Engineer: The target is the nitroimidazole reductase NimA from Intrasporangiaceae: MERIQPLSTEECLQLLSTSSVGRIAVTRDALPIILPVNYALDGGSVLIRTTDGAILRAARAGGAVVAFEVDNLDESTMTGWSVLITGTLREVTAVSAVLRAEQLPLAPWAGGDRRHFVRITPGILSGRRVLAEEVVASQHASH

The starting binder is a nanobody: QVQLQESGGGLVQPGGSLRLSCAASGTSIENYIMGWYRQAPGKERELVASIFQNGNIDYAESVEGRFTISRDNVKNTLYLQMNSLKPEDTAMYYCRDLLGGSWGQGTQVTVSS

Modelled complex:
């Protein structure tokens, strides 16, 4: 009886589409840094509008490997789900790609009118759902 | 909205081969996680193969070793090469990006002796 259920790729993508805030892990000065970011999905890639210098520098270095995580956890029950992407980070520079990115519902988190977009192209996509052991038993017992 | 047209289905004997095509318009499929699904009569639709933007590929266990997903970015077309076909492969086959909305009409594959 496993509390932790692996998610399929399709389930991960569906859950990612229900949220707009995640966390990107990049390397800055040889140290890992985790930053909250607004995001949208575009074809299964993660699109981020950002002014952050560490994110932009990593993207401009050409294919930096990053981690990106989204979750929805209930601290009172310690249940919910999480999705992890390991992939490559690149700045979106082609004019048609920038124009398409501007049409996505990316809410500016820190404000500003900056037009810098970065894309995480997934290489590995995984996720899990955590269930309460008692919740599973209660659902079956509560006729 | 991405428009997708499946083709290449047909009637084939067990052990035979077919190549399905999925022509796309409205966007470049290389920017998406693309997949082939199938639905047999009385069964739920299932994902049988997917290809990530970086070229990583996943197969359902029931088709691994027999089916090959590929794409041609110049033609903007997704392919499914199906070899060593079995009667249980009989289904309507659909292509879609894994986040896609509506389904196309699909292409029927029938494996029958």
């Amino acid at each position: 009886m496993e509390r932790i259920q692996p998610l399929s790729t399709e389930e991960c993508l569906q859950l990612l589409s229900t949220s707009s805030v995640g966390r990107i892990a990049v390397t800055r000065d040889a140290l890992p840094i985790i930053l909250p970011v607004n995001y949208a999905l575009d074809g299964g890639s993660v699109l981020i509008r950002t002014t952050d210098g560490a994110i932009l520098r990593a993207a401009r270095a050409g294919g930096a490997v990053v981690a990106f995580e989204v979750d929805n956890l209930d601290e009172s029950t310690m249940t919910g789900w999480s999705v992890l992407i390991t992939g490559t980070l690149r700045e979106v520079t082609a004019v048609s790609a920038v124009l398409r990115a501007e049409q996505l519902p990316l809410a500016p988190w820190a404000g500003g009118d900056r037009r810098h977009f970065v894309r995480i192209t997934p290489g590995i996509l995984s996720g899990r759902r955590v269930l309460a052991e008692e919740v599973v038993a209660s659902q079956h017992a509560s006729h | 909205q991405v428009q997708l047209q499946e083709s290449g289905g047909g009637l084939v004997q067990p052990g035979g081969s077919l190549r399905l095509s999925c022509a796309a318009s409205g966007t470049s499929i290389e920017n998406y996680i693309m997949g082939w699904y199938r639905q047999a009569p009385g069964k739920e639709r299932e994902l049988v193969a997917s290809i990530f933007q970086n070229g990583n590929i996943d197969y359902a266990e029931s088709v691994e070793g027999r089916f090959t997903i590929s794409r041609d970015n110049v033609k903007n077309t997704l392919y499914l090469q199906m070899n060593s076909l079995k009667p249980e492969d009989t289904a309507m086959y659909y292509c879609r990006d894994l986040l896609g909305g509506s389904w196309g009409q699909g292409t029927q594959v029938t494996v029958s002796s």

Where does it sit?

Analyst: The site spans the target's helical Thr9, Glu10 and Leu13, the turn from Leu41 to Ser45, and the strand from Arg119 to Leu125. Numbering is sequential along each chain, not an antibody scheme. All structures and binding outcomes here are computed, not measured.

Engineer: Consider N54F in CDR2, where binder Asn54 grazes target Pro122 and Gly123. Does it raise, lower, or preserve predicted binding?

Analyst: It lowers it sharply against the starting design, our first reference. No reliable pose emerges, perhaps because the ring is too bulky beside that strand.

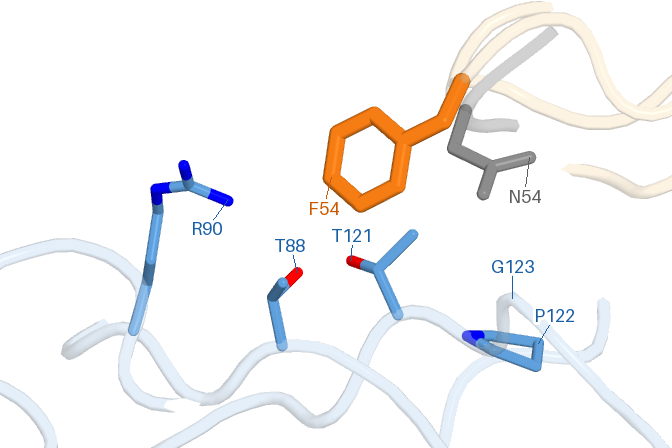
N54F laid onto the earlier pose near target Thr121, Pro122 and Gly123, with the old side chain gray, the new orange and target residues blue. Only one of the repeated predictions is pictured each time, with dashes for its possible hydrogen bonds; the discussion ignores those that don't recur across predictions.

Engineer: Binder Gln53 hydrogen-bonds to target Ser45 and the Gly43 backbone, and rests against Thr121. Does Q53E outperform the reference?

Analyst: No, it is predicted to underperform badly, with no dependable placement. Glutamate cannot donate hydrogen bonds, and its charge may be costly to bury here.

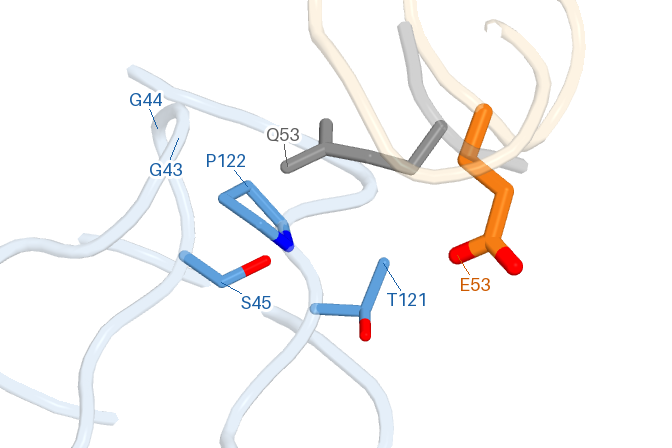
Q53E beside target Gly43, Ser45 and Thr121.

Engineer: Binder Phe52 contacts target Thr9, Pro122 and Leu125. If we make F52I together with Q53E, do we lose affinity?

Analyst: Yes, predicted affinity falls steeply, and the pose is uncertain. Q53E does that alone, so isoleucine's effect is unknown.

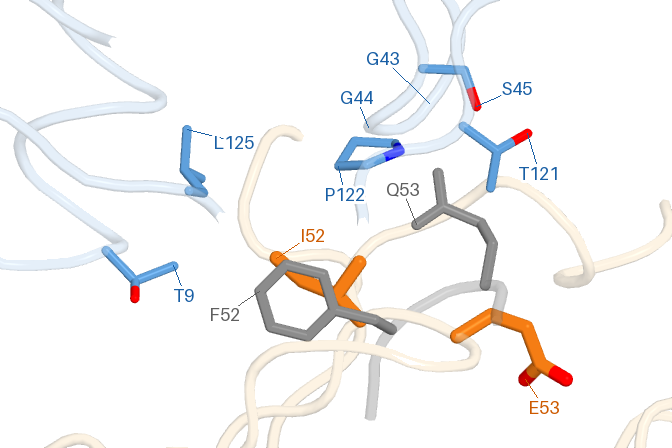
F52I and Q53E with target Thr9, Gly43, Ser45, Pro122 and Leu125.

Engineer: In CDR3, Arg96 forms a salt bridge with target Glu10. Is binding preserved, improved, or reduced following R96Y?

Analyst: Greatly reduced in the prediction, with no convincing pose. Tyrosine removes the charge, though an ill-fitting ring could matter as much.

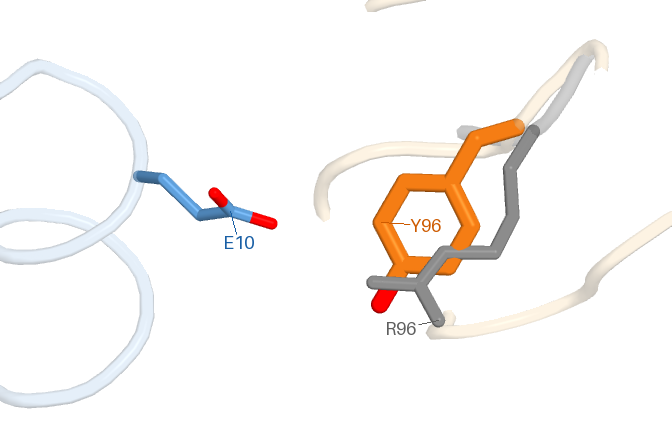
R96Y laid onto the earlier pose beside target Glu10.

Engineer: Consider Q53G with N56R. Binder Gln53 bonds to the target's turn, and binder Asn56 to its Gly123 backbone. Does the pair raise, lower, or preserve binding?

Analyst: It raises predicted binding and becomes the reference. Gly53 only brushes target Thr121, and Arg56 skims Gly123 to Leu125. Elsewhere, binder Asn31 gains contact with target Arg119 and a hydrogen bond to Thr121, while binder Tyr32 bonds to target Asp42. Binder Leu98 leaves target Leu13, and the Arg96 salt bridge disappears, so that bridge seems dispensable. The binder may be resettling toward CDR1, but neither change can be credited alone.

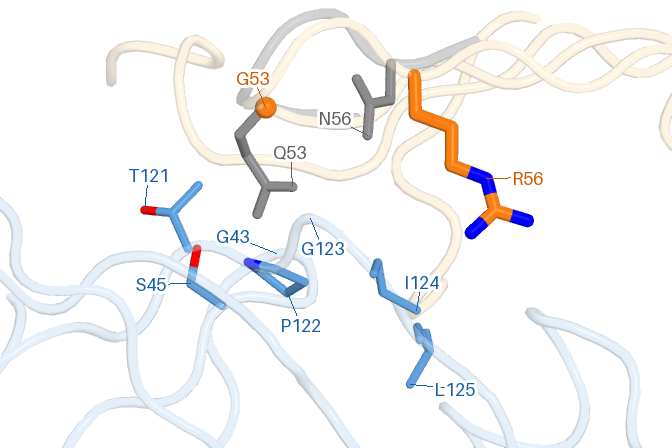
Q53G and N56R with target Gly43, Ser45 and Thr121 through Leu125.

Engineer: Binder Asn54 now lies against target Gly123. Does the N54T candidate outperform the reference?

Analyst: Yes, it is predicted to, and it is carried forward. Thr54 fits against target Thr121, Pro122 and Gly123 and hydrogen-bonds to the Pro122 backbone. A compact side chain with a hydroxyl seems to suit this exposed strand.

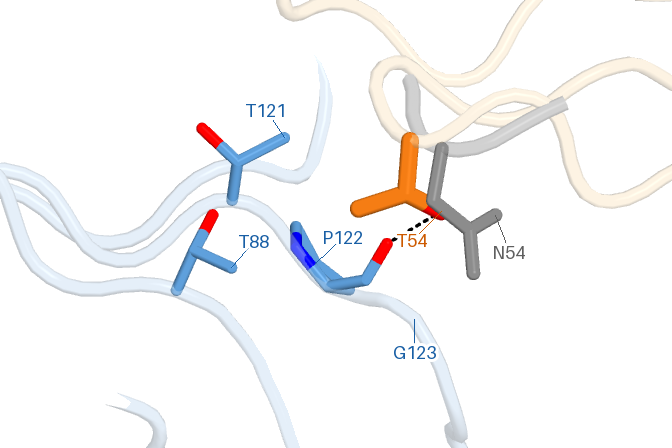
N54T beside target Thr121, Pro122 and Gly123.

Engineer: If we make T54W, replacing that threonine on the target strand, do we lose affinity?

Analyst: Yes, expected affinity drops heavily. Trp54 reaches target Val65, Thr86, Gly87, Gly123 and Ile124 and bonds to Thr88. However, binder Asn31 loses its bond to target Thr121, and binder Ile33 its backbone bond to target Gly43. The bulk probably displaces CDR1.

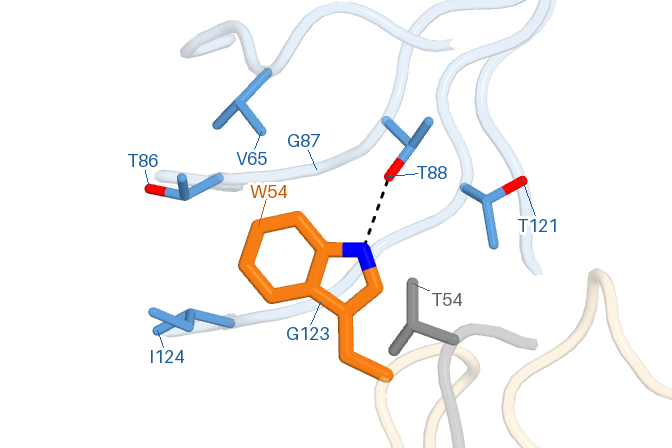
T54W among target Val65, Thr86, Gly87, Thr88 and Ile124.

Engineer: Binder Tyr32 hydrogen-bonds to target Asp42 and Arg100 and covers Asp42 and Gly43. Binder Leu98 touches target Thr9 and Glu10. Is binding preserved, improved, or reduced following Y32S with L98Y?

Analyst: Modelled binding is much reduced, without a trustworthy pose. Losing the ring over the turn, crowding the helix, or both could be responsible.

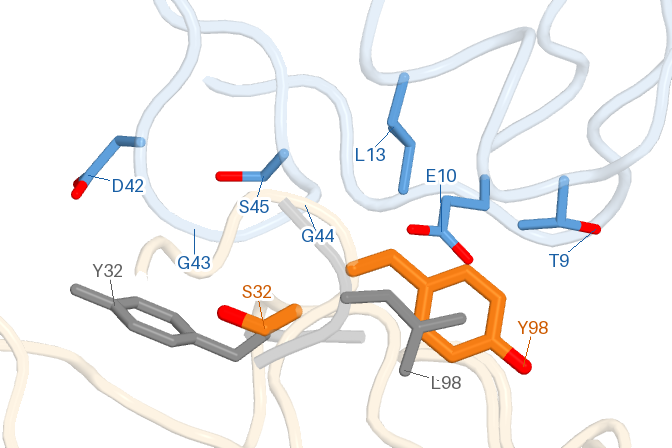
Y32S and L98Y with target Thr9, Glu10, Asp42 and Gly43.

Engineer: Consider Y32H with L98Y, at those same contacts. Does this raise, lower, or preserve binding?

Analyst: It lowers predicted binding substantially. His32 retains only target Gly43, and Tyr98 meets Thr9 and Leu13. Binder Asn31 trades its bond to target Thr121 for one to Ser45, while binder Tyr37 and Thr54 lose packing against target Glu10 and Pro122, respectively. The Arg96 salt bridge returns, apparently without compensating for these scattered losses.

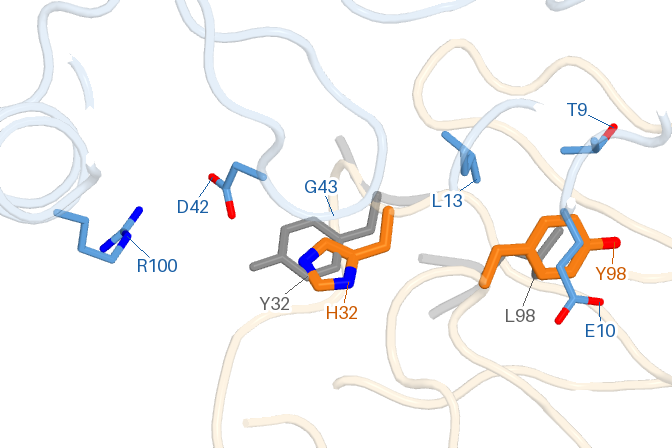
Y32H and L98Y with target Thr9, Leu13, Asp42 and Gly43.

Engineer: Y32F with T54A removes the binder hydroxyls that bond to target Asp42, Arg100 and Pro122. Does this candidate outperform the reference?

Analyst: No, they are predicted to perform alike, so the reference stays. Phe32 still covers target Asp42 and Gly43, Ala54 hardly reaches the strand, and binder Phe52 regains target Thr9. Shape may matter more here than those hydrogen bonds.

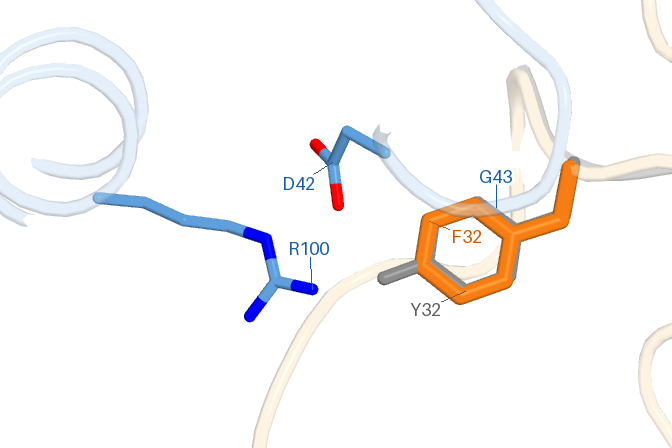
Y32F beside target Asp42, Gly43 and Arg100.

Engineer: Binder Phe52 rests on target Pro122 and Leu125, while binder Arg56 skims that strand. If we make F52W and R56K, do we lose affinity?

Analyst: Yes, computed affinity falls, though less severely than in the earlier losses. Trp52 spreads across target Thr9 and Pro122 through Leu125, and Lys56 just grazes Gly123. Binder Thr54 loses its bond to target Pro122 and its packing on Thr121. The larger ring may disturb its neighbor, but the two changes are not separated.

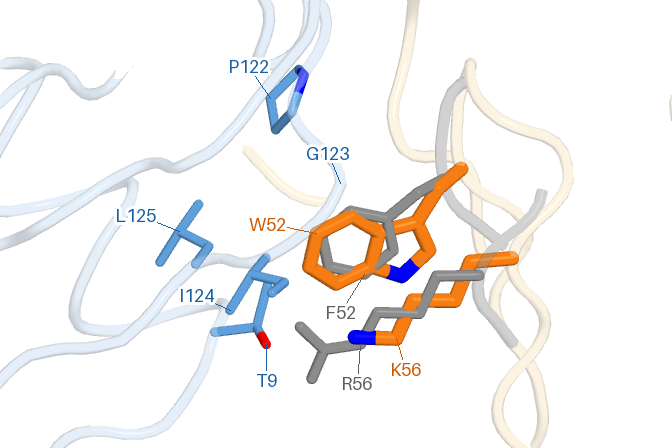
F52W and R56K with target Thr9 and Pro122 through Leu125.

Engineer: Y32I replaces the binder's ring over target Asp42, and R56Y its light contact near target Gly123. Is binding preserved, improved, or reduced following both?

Analyst: Strongly reduced, by prediction, with no clear pose. Branched isoleucine may cover the turn less well than a flat ring, although Tyr56 could also contribute.

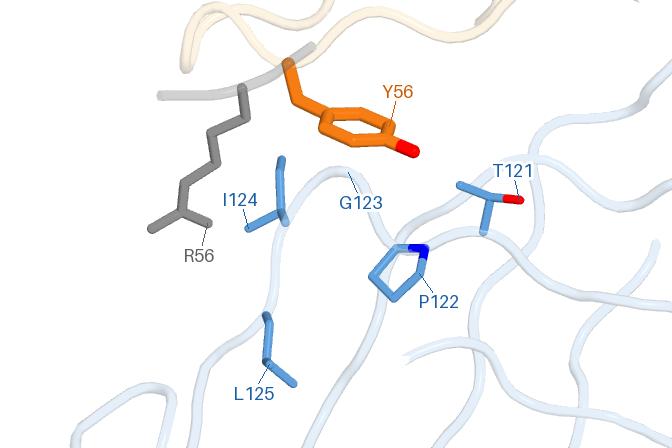
R56Y beside target Thr121 through Leu125.

Engineer: Consider L98R alone, where the binder's leucine meets target Thr9 and Glu10. Does it raise, lower, or preserve binding?

Analyst: It lowers expected binding drastically, leaving the placement unresolved. Despite the nearby glutamate, this spot seems to favor modest hydrophobic packing over a long, charged side chain.

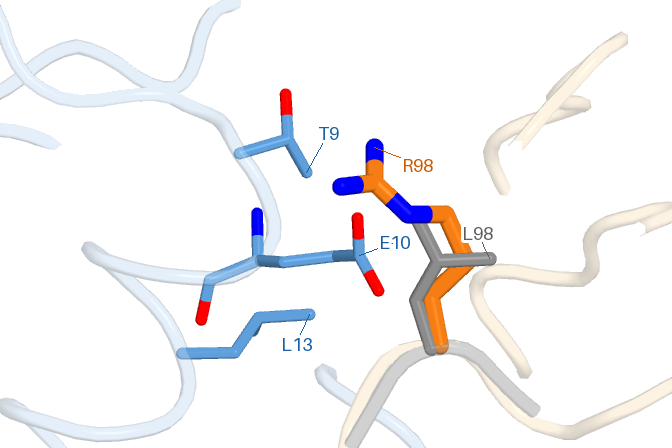
L98R laid onto the earlier pose near target Thr9, Glu10 and Leu13.

Engineer: Binder Tyr32 engages target Asp42, Gly43 and Arg100. Does the Y32W candidate outperform the reference?

Analyst: Yes, it outperforms in the prediction and becomes the reference. Trp32 hydrogen-bonds to target Asp42 and lies over Asp42 and Gly43, without the Arg100 bond. Its broader ring may cover the turn better, though the contacts alone do not explain the gain.

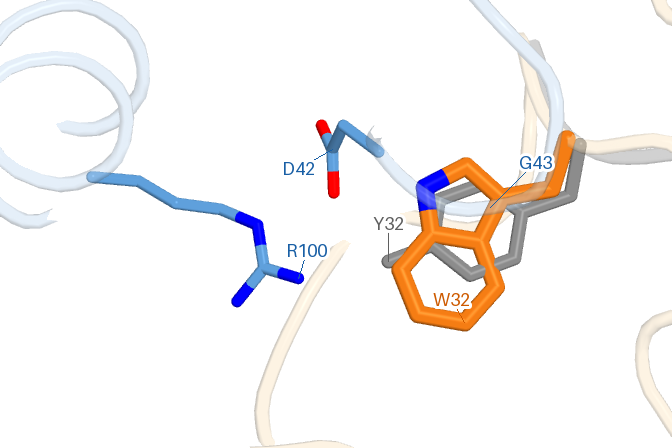
Y32W beside target Asp42, Gly43 and Arg100.

Engineer: Binder Asn31 leans on target Arg119 and bonds to Thr121. If we make N31T, do we lose affinity?

Analyst: No, predicted affinity is roughly kept, and the reference retains asparagine. Thr31 touches and hydrogen-bonds to target Arg119, while binder Arg56 loses a bond the reference now makes to the target's Gly123 backbone. One polar contact plausibly substitutes for another.

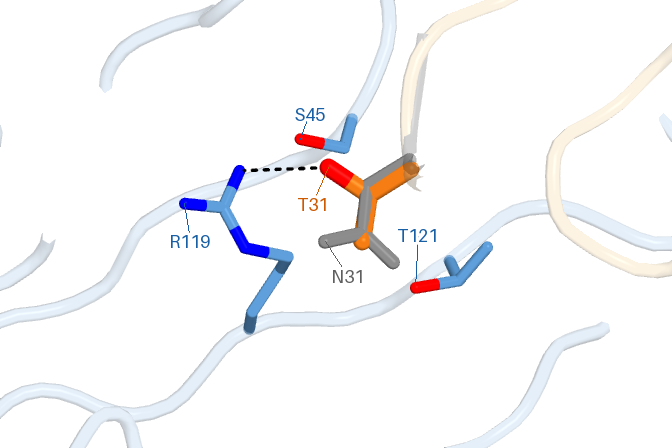
N31T with target Ser45, Arg119 and Thr121.

Engineer: Binder Trp32 covers target Asp42 and Gly43, and binder Leu98 meets target Thr9 and Glu10. Is binding preserved, improved, or reduced following W32Y with L98P?

Analyst: Modelled binding is greatly reduced. Tyr32 keeps the turn contacts, but Pro98 moves to target Leu13, binder Leu99 picks up target Gln14 and Ser17, and binder Tyr37 loses target Glu10. Proline may reshape CDR3, adding to the cost of giving up tryptophan.

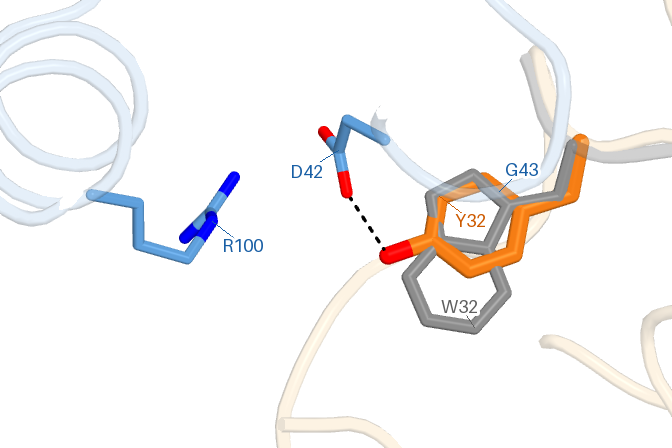
W32Y beside target Asp42, Gly43 and Arg100.

Engineer: Consider W32S alone, replacing the binder's ring over target Asp42 and Gly43. Does it raise, lower, or preserve binding?

Analyst: It lowers predicted binding sharply, and no credible pose remains. Serine can hydrogen-bond but is probably too small to cover the turn.

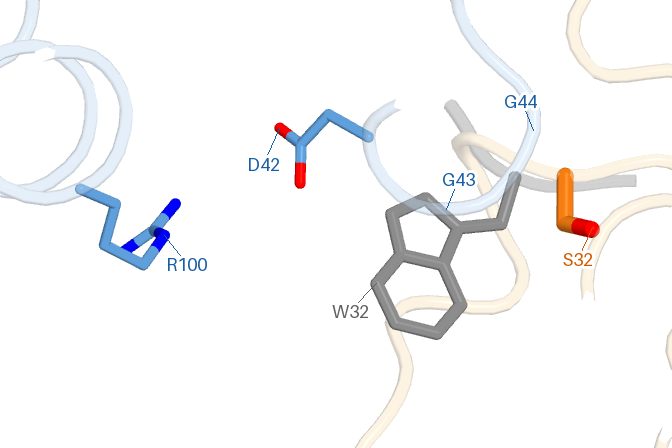
W32S with target Asp42, Gly43, Gly44 and Arg100.

Engineer: Which design is best overall?

Analyst: The one carrying Y32W, Q53G, N54T and N56R, which has a confidently modelled interface and is predicted to bind far better than the start: QVQLQESGGGLVQPGGSLRLSCAASGTSIENWIMGWYRQAPGKERELVASIFGTGRIDYAESVEGRFTISRDNVKNTLYLQMNSLKPEDTAMYYCRDLLGGSWGQGTQVTVSS

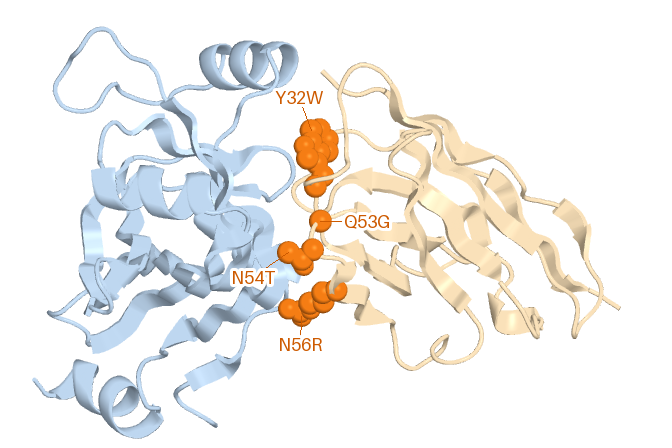
The final complex, with the target pale blue, the binder pale orange and side chains differing from the start as orange spheres.

Engineer: What does this target want from a binder?

Analyst: The predictions favor a large aromatic at binder position 32, preferably tryptophan, over target Asp42 and Gly43. Beside it, Ile33 bonds backbone to backbone with target Gly43, and position 31 accepts asparagine or threonine. Along the target strand, they favor binder Phe52 and a small residue such as threonine at 54, with Gly53 and Arg56 supported only as a pair. At the helix, binder Leu98 and Leu99 supply hydrophobic packing, and framework Tyr37 bonds to target Glu10.

They disfavor glutamate at binder position 53, large rings at 54, serine at 32, tyrosine at 96 and arginine at 98. Tyrosine and proline at 98 also fare poorly, though only seen alongside other changes. Extra contacts from a bulky side chain seem to help little when its neighbors lose theirs.